The target is a bacterial acylphosphatase.

Target sequence: MKAFFARVEGRVQGVGFRYSCLQKARALGLVGWVRNTPDGAVEVYAEGPEAALEELARWLHKGPLYAQVLNVEIRPMQPTATHHEFRIAY

Starting nanobody, with both chains numbered sequentially: AVQLQASGGGFVQPGGSLRLSCAASGFTSSISAMGWFRQAPGKEREFVSAILRSFSISYYADSVKGRFTISRDNSKNTVYLQMNSLRAEDTATYYCAASRLYLTPRPEGYDYWGQGTQVTVSS

The two are predicted to dock like this:
């Protein structure tokens, strides 16, 4: 059980990023959340198996079809074990 | 405090290979990511590659993808940069850097910097 926090920058809001991230994270069996930030980025917190987290990180560099991901910053985190699903946060 | 020691630079012909090493010492448990930047004379320092300590997640500048490979040995607190298919534009001083917080291509995200090692690619 590992975790990370990611900040995704670029043309990433208004392009279905959060919904696609939700679908990808759930397919990988990850729990946590994704949200838009006021400054135009997308933030992701995810907990789960290391291999699933690595696959999510690779996906974050691409995003959905109309996204233009310019940067992904990843911070390792200690899992809180308080999440039971992956959700869109506000 | 963390000290970073880079080594492995040298002179090489175009198409050749070099392997850089960067060993961290001191309070190394504080390090989340390590990587490499480079600077040619008259140019700005640019990101090359970096890797997380706790995941097999690495990031590469587009100019080096497919030619350079970053790896780590956490038991030695060391990262390596295998540089293949070297070109004249790879000539630069290569700097090892470490971040306490996160993997990023941005130099301002790195808290510790080593002295550089020179890579020269020339006929």
């Amino acid at each position: 059980m590992k975790a990370f926090f990611a900040r995704v920058e670029g043309r990433v809001q208004g392009v279905g990023f959060r919904y696609s991230c939700l679908q990808k994270a759930r397919a990988l069996g990850l729990v946590g959340w994704v949200r838009n930030t006021p400054d135009g980025a997308v933030e992701v917190y995810a907990e789960g198996p290391e291999a699933a987290l690595e696959e999510l990180a690779r996906w974050l560099h691409k995003g959905p079809l109309y996204a233009q991901v310019l940067n992904v910053e990843i911070r390792p985190m200690q899992p809180t074990a308080t999440h039971h699903e992956f959700r869109i946060a506000y | 405090a963390v000290q970073l020691q880079a080594s492995g630079g040298g002179f090489v012909q175009p198409g050749g290979s070099l392997r850089l090493s960067c060993a961290a010492s001191g309070f190394t448990s504080s390090i989340s990511a390590m990587g490499w930047f480079r600077q040619a004379p008259g140019k700005e320092r640019e990101f090359v590659s970096a890797i997380l300590r706790s995941f097999s997640i690495s990031y590469y500048a587009d100019s080096v993808k497919g030619r350079f490979t970053i790896s780590r040995d956490n038991s030695k607190n060391t990262v390596y940069l295998q540089m293949n298919s070297l070109r004249a534009e790879d000539t630069a001083t290569y700097y090892c850097a470490a971040s306490r917080l996160y993997l990023t291509p941005r130099p301002e995200g790195y808290d510790y910097w080593g002295q550089g090692t020179q890579v020269t690619v020339s006929s």

Every structure and effect described here comes from a computational prediction of the interface, not from measurement.

## Round 1: Y102A and R106K

With Y102A and R106K made in the binder's CDR3, recognition of the target is predicted to improve. Y102 lies against target E73 and R75, whereas alanine reaches only E73. Lysine keeps the arginine's salt bridge to target E9 but drops the one to E73, and binder T104 loses its hydrogen bond to E73. These losses don't explain the gain, and neither mutation can be credited alone. The pair becomes the current lead.

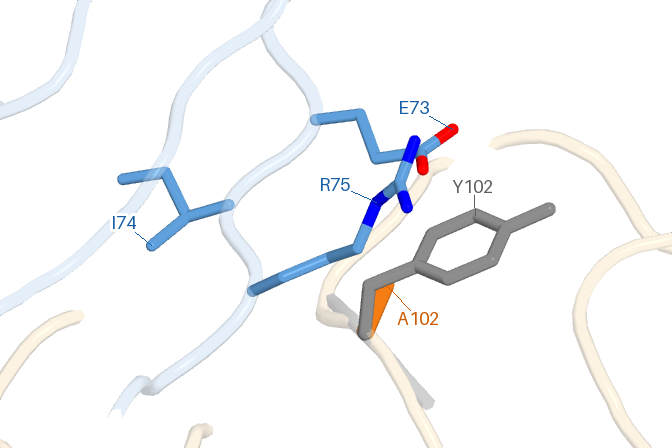
Y102A beside target E73, I74 and R75, with the old side chain gray, the new one orange and target residues blue. The close-ups each come from a single predicted structure, whose polar contacts are dashed; the text goes by what most predictions agree on, which may be fewer bonds.

## Round 2: T104H

Under T104H, interaction with the target is predicted to be disfavoured. Both side chains rest against target E73, but binder K106 loses its salt bridge to target E9, and binder Y59 its hydrogen bond to the backbone of target V72. The bulkier ring may shift how the loops sit. T104 stays.

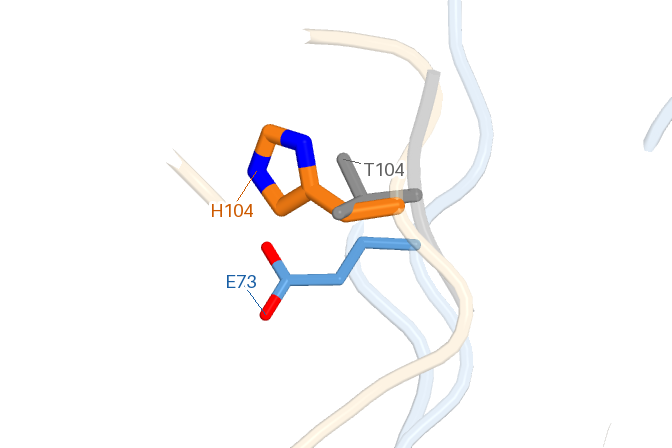
T104H next to target E73.

## Round 3: F55N

Swapped into the current lead, F55N severely impairs predicted binding. This CDR2 phenylalanine nestles among target K2, F4, E50, L53 and P76, where a helix meets the strands. With asparagine, the binder cannot be placed reliably. A small polar amide is probably a poor cover for so much nonpolar surface, and the mutation is dropped.

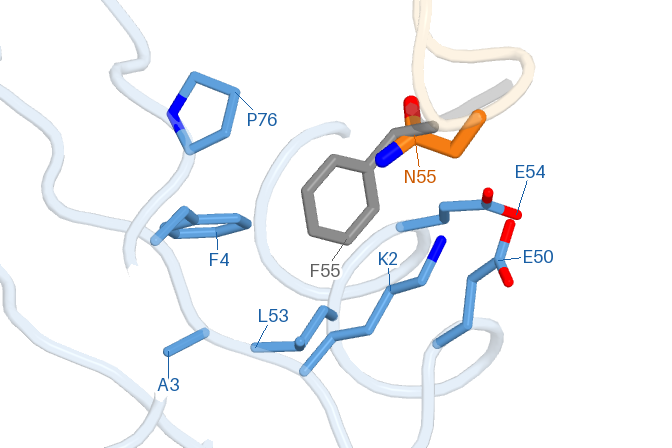
F55N laid onto the earlier design's pose, among target K2, F4, E50, L53 and P76.

## Round 4: Y59L and L101Q

Set against the current lead, the Y59L and L101Q variant is predicted to bind about equally well. In CDR2, Y59 contacts target H61 and V72, hydrogen bonding to the former and to the latter's backbone, while leucine only grazes them. Binder position 101 stays at the fringe, near target R75 and P76. New contacts, including a hydrogen bond from binder T104 to target E73, may offset the loss. Neither mutation is kept.

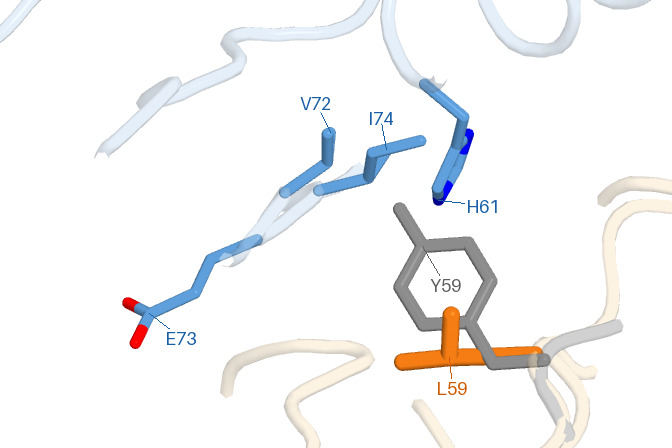
Y59L near target H61 and V72.

## Round 5: T104V

Should T104V be made, recognition is expected to deteriorate sharply. Valine has nearly the shape of threonine and still leans on target E73, but it puts a methyl where the hydroxyl was. That suggests the hydroxyl matters beside this polar surface, although it makes no hydrogen bond to the target in the current lead, so the contacts don't account for the size of the drop. Threonine is retained.

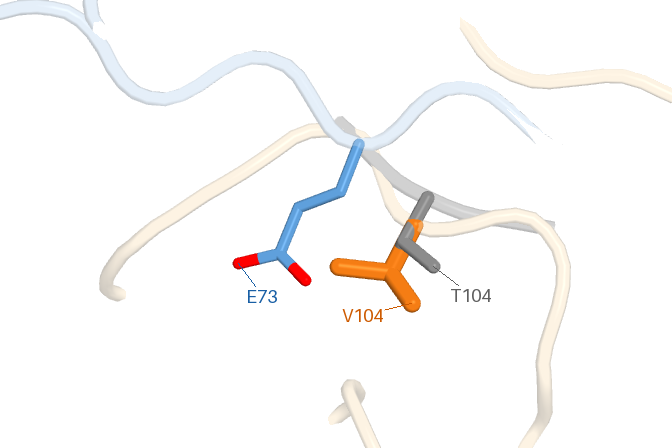
T104V beside target E73.

## Round 6: Y59H

Under Y59H, the modelled interaction is essentially unaffected. Histidine keeps both the packing and the hydrogen bond with target H61, while giving up the tyrosine's contacts with target V72. Binder I57 also picks up target F4. A smaller polar ring seems adequate here, but the current lead keeps Y59.

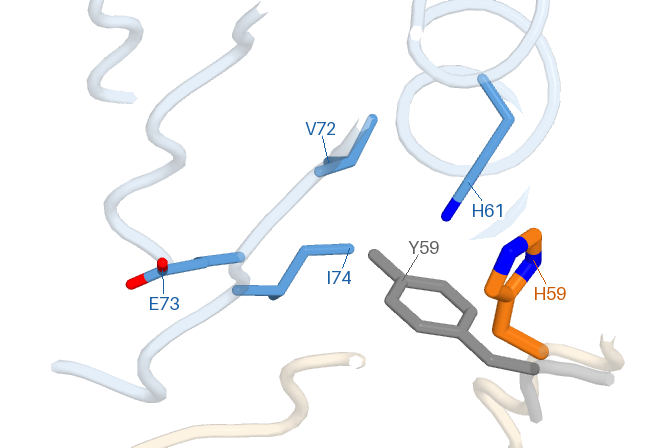
Y59H near target H61 and V72.

## Round 7: S54M and S56K

Introduced together into CDR2, S54M and S56K leave predicted binding about where it was. Before and after, position 54 hydrogen bonds to target K2 and position 56 to target E54. Both bonds use the binder's backbone, which probably explains why much longer side chains are tolerated. Neither is carried forward.

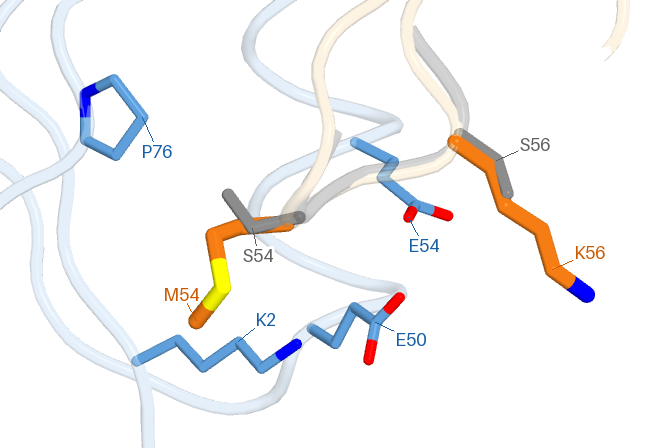
S54M and S56K with target K2, E50, E54 and P76.

## Round 8: L103R and P105L

The L103R and P105L variant is predicted to be a far weaker binder than the current lead. Binder L103 forms a backbone-to-backbone hydrogen bond with I74 on a target strand, and binder P105 sits against target N71. The variant has no dependable docking to inspect. A long, charged arginine could disturb the pairing with that strand, but this round cannot separate the two mutations. The pair is discarded.

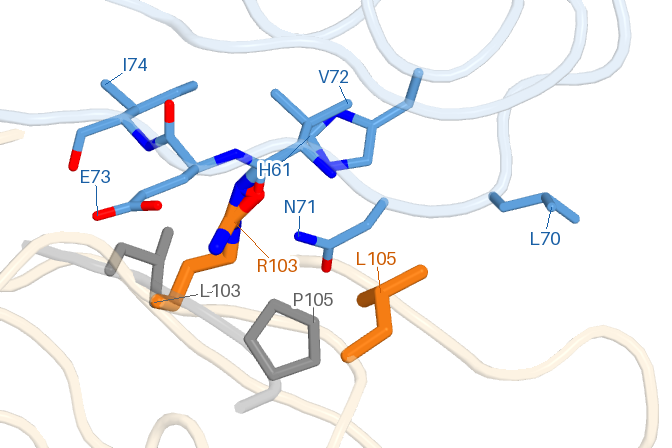
L103R and P105L alongside target H61, N71 and I74.

## Round 9: L103V and T104H

If L103V and T104H are made, predicted recognition falls steeply. The original residues hold CDR3 against target I74 and E73, and without them the binder's placement is uncertain. T104H is already unfavourable alone, and the larger drop here suggests that valine, which branches right beside the backbone, adds a cost. The current lead stands.

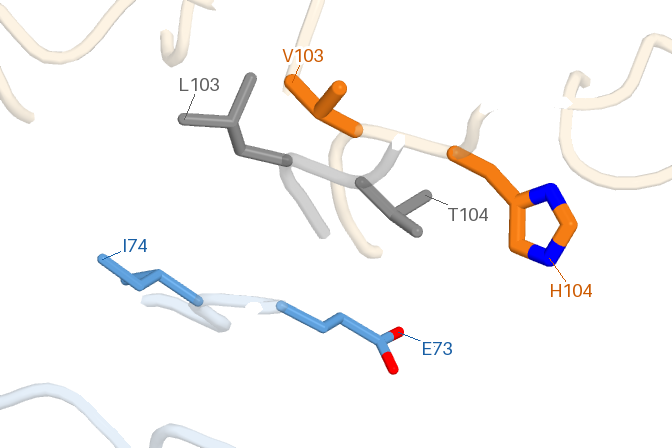
L103V and T104H beside target E73 and I74.

## Round 10: S56D and L103N

With S56D and L103N, the computed interaction is strongly disfavoured. The backbone bonds to target E54 and I74 survive, and asparagine even adds a hydrogen bond to the I74 backbone. However, binder Y59 loses its hydrogen bonds to target H61 and V72. Aspartate near the acidic E54 may be repelled, or position 103 may need leucine's nonpolar shape. Both mutations are left behind.

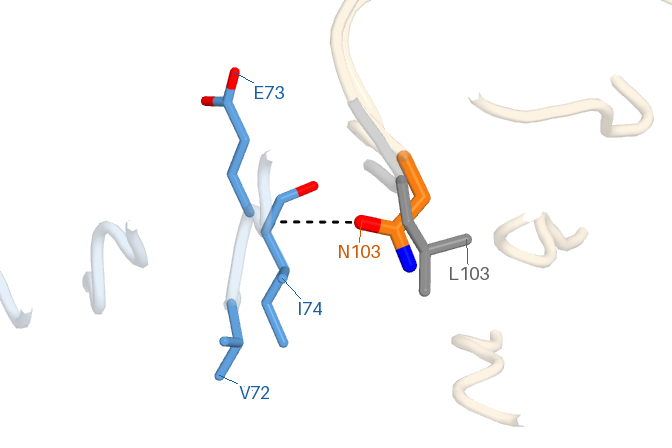
L103N next to target V72, E73 and I74.

## Round 11: S56F and T104Y

Placed in the current lead, S56F and T104Y greatly weaken predicted binding. Two small residues, bonded to target E54 and touching target E73 respectively, give way to large aromatics, and no trustworthy arrangement of the complex emerges. Since position 56 tolerates lysine while 104 fares badly with histidine, the tyrosine is the likelier cause, though it is not tested alone. Neither is adopted.

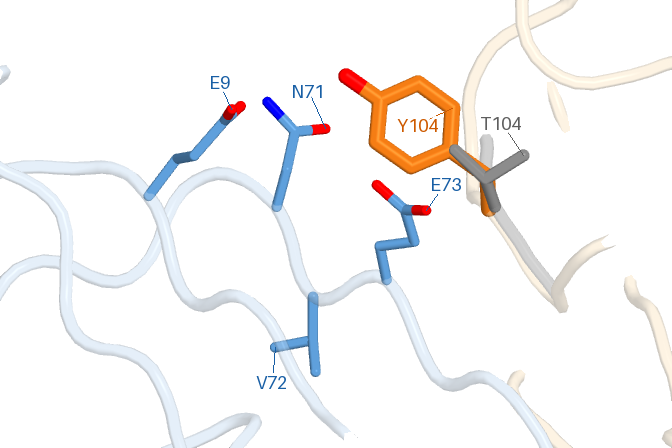
T104Y among target E9, N71, V72 and E73.

## Round 12: I57V and Y59N

Compared with the current lead, the I57V and Y59N variant is a weaker predicted binder. In CDR2, I57 spans target E54 and A57 on the helix and I74 on the strand, but valine reaches only E54. Asparagine holds target H61 and loses V72, while binder F55 slips off target L53 and P76. Histidine at 59 gives up V72 without penalty, so the shorter residue at 57 may be the bigger problem. The pair is rejected.

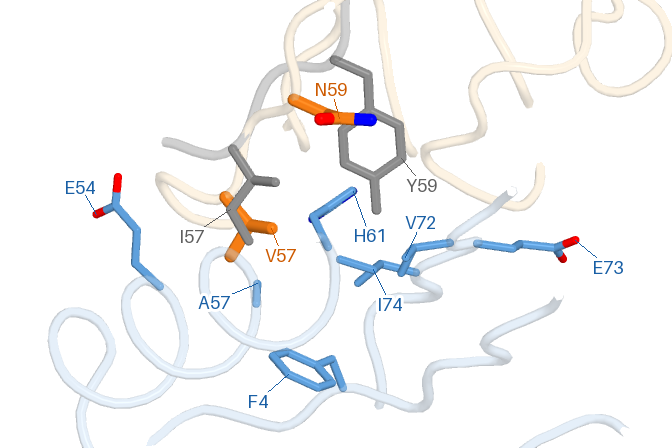
I57V and Y59N with target E54, A57, H61, V72 and I74.

## Round 13: T104D

Should T104D be introduced, recognition is predicted to become much worse. A neutral contact with target E73 turns into a close approach between two carboxylates, so charge repulsion is the natural reading. Charge cannot be the whole story at this position, because valine and histidine also do poorly. Threonine, which is at once small, polar and uncharged, stays.

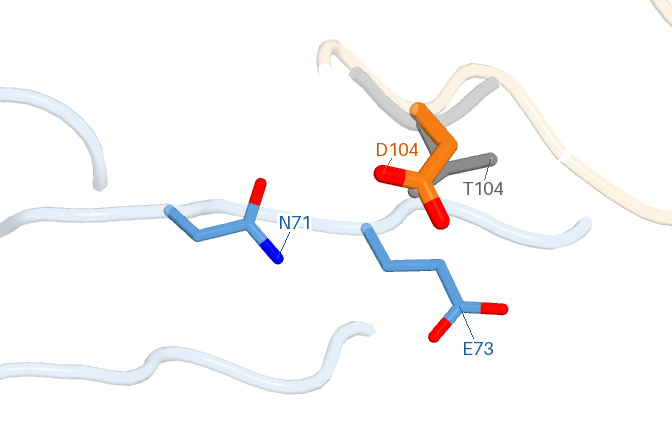
T104D near target N71 and E73.

## Round 14: P105L

Under P105L alone, interaction with the target is predicted to be favoured. Leucine keeps the contact with target N71 and adds a hydrogen bond to it through the binder's backbone. Proline lacks a backbone NH and restricts the loop, so replacing it plausibly allows that bond.

CDR2 also resettles: S56 bonds through its backbone to target E50, I57 meets target F4, and Y59 trades its hydrogen bonds to target H61 and V72 for one to the backbone of target A57. This becomes the current lead, and it points to L103R as the likely trouble in round 8.

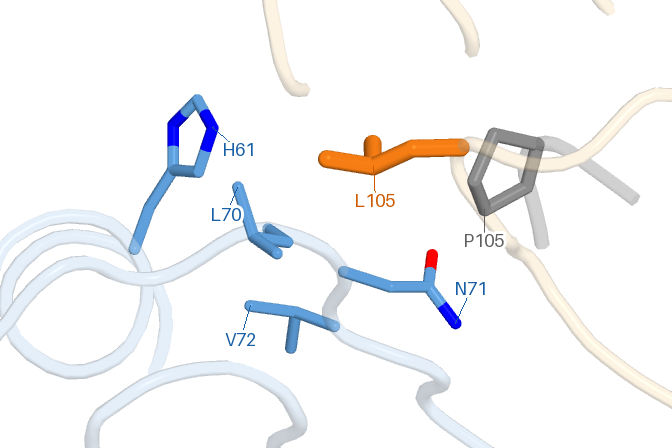
P105L with target H61, L70, N71 and V72.

## Round 15: I57L and A102D

Swapped into the new lead, I57L and A102D impair predicted binding. Leucine keeps target F4 and A57 but exchanges E54 for I74. Alanine at 102 now touches target E73 and R75, and aspartate there forms a salt bridge with R75 while sitting close to the like-charged E73. Repulsion may cancel the benefit of that bridge, or the altered packing at 57 may be responsible. Neither mutation is kept.

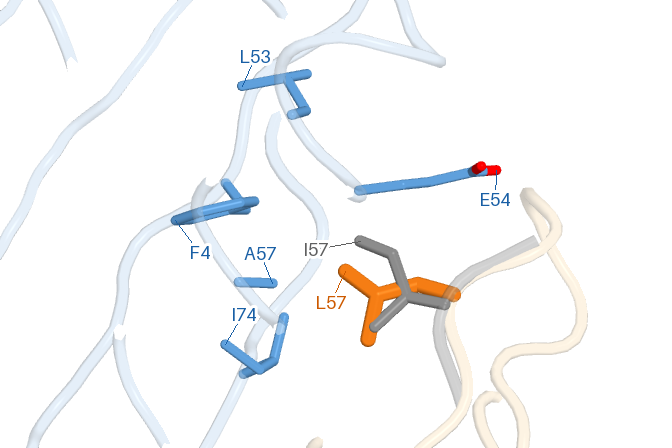
I57L among target F4, E54, A57 and I74.

## Round 16: L103F and K106H

The L103F and K106H variant, set against the current lead, is expected to bind far more weakly. Phenylalanine preserves the backbone bond to target I74 and adds packing against target H61 and I74. Histidine still touches target N71 but, being shorter and mostly neutral, loses the lysine's salt bridge to target E9. That loss may dominate, or the phenyl ring may crowd its neighbours, since binder L52 and Y59 come away from target I74 and V72 respectively. The current lead is unchanged.

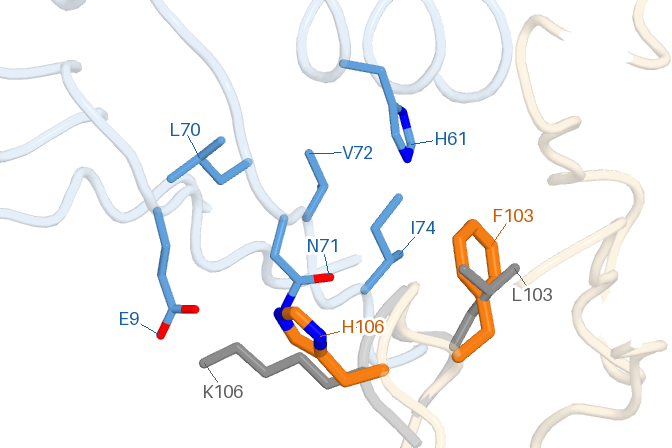
L103F and K106H with target E9, H61, N71 and I74.

## Round 17: S56Y and Y59V

If S56Y and Y59V are made, modelled recognition deteriorates. Position 56 keeps its backbone bond to target E50. Y59, however, stretches across target A57, H61, V72 and I74, whereas valine reaches only H61 and cannot hydrogen bond to the A57 backbone. Lost coverage between helix and strand is a plausible cause, though the bulky Y56 may contribute. Both are set aside.

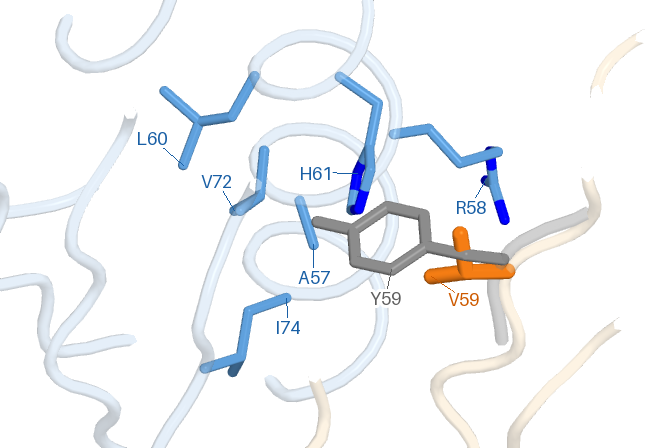
Y59V near target A57, H61, V72 and I74.

## Round 18: I57N and Y59A

Under I57N and Y59A, the predicted interaction is heavily disfavoured. Asparagine retains target A57 but loses F4 and E54, and alanine gives up the tyrosine's broad footprint for a faint brush with target H61. Together they probably strip away much of the nonpolar surface that CDR2 lays against the helix. I57 and Y59 remain.

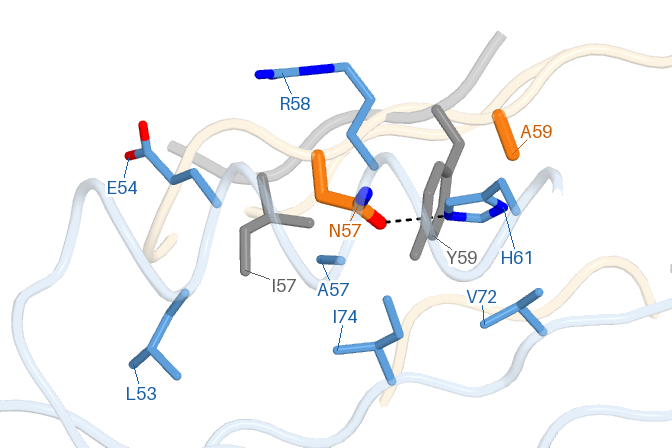
I57N and Y59A with target E54, A57, H61, V72 and I74.

## Round 19: F55L and A102Y

Added to the current lead, F55L and A102Y boost predicted binding. Leucine keeps target K2 and E50, though it no longer reaches L53 and P76, and unlike asparagine it leaves the position nonpolar. The restored tyrosine at 102 meets target E73 and R75 as alanine does, presumably over a broader surface. Binder S56 gains another hydrogen bond to target E50, while binder T104 moves off E73. Neither mutation is isolated, and both are carried forward.

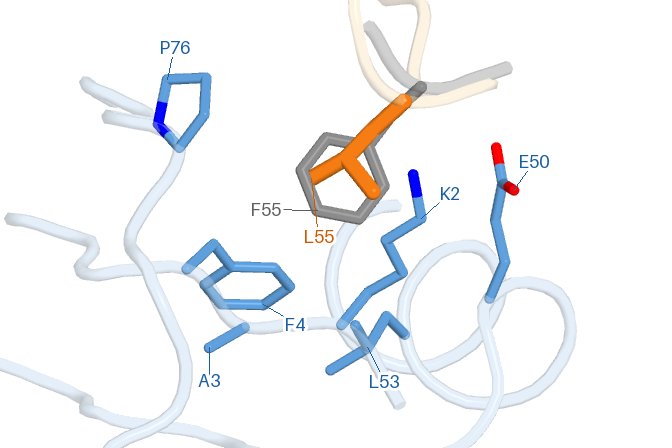
F55L among target K2, F4, E50, L53 and P76.

## The resulting design

The best design overall is the one from round 19: AVQLQASGGGFVQPGGSLRLSCAASGFTSSISAMGWFRQAPGKEREFVSAILRSLSISYYADSVKGRFTISRDNSKNTVYLQMNSLRAEDTATYYCAASRLYLTLKPEGYDYWGQGTQVTVSS

It differs from the start by F55L, P105L and R106K, since position 102 is tyrosine again. It is predicted to bind far better than the starting nanobody, and its interface is modelled with confidence.

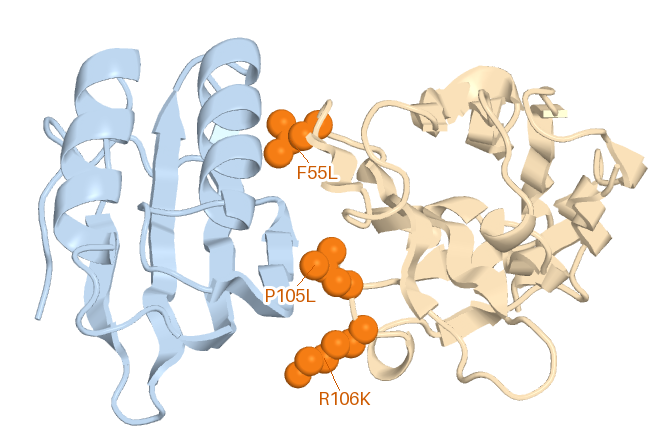
The whole final complex, with the target pale blue, the binder pale orange and side chains that differ from the start as orange spheres.

In CDR3, the predictions favour a loop that follows the target strand from N71 to R75. That means leucine at 103, with its backbone paired to target I74, and threonine at 104, which ends up hydrogen bonded to target N71. They also favour leucine over proline at 105 and a positive side chain at 106 that reaches target E9. Both alanine and tyrosine appear at 102 in improved designs.

In CDR2, they favour a nonpolar residue at 55, isoleucine at 57 against target F4 and the helix, and tyrosine at 59 spanning helix and strand, although 59 accepts histidine or leucine in an earlier lead. Positions 54 and 56 bond mainly through their backbone and appear more permissive.

The changes to avoid, going by the predictions, are asparagine at 55, shrinking 57 and 59 together, acidic residues beside target E73, and bulky or purely nonpolar replacements for binder T104. Every variant that replaces binder L103 also fares much worse, though always alongside a second mutation.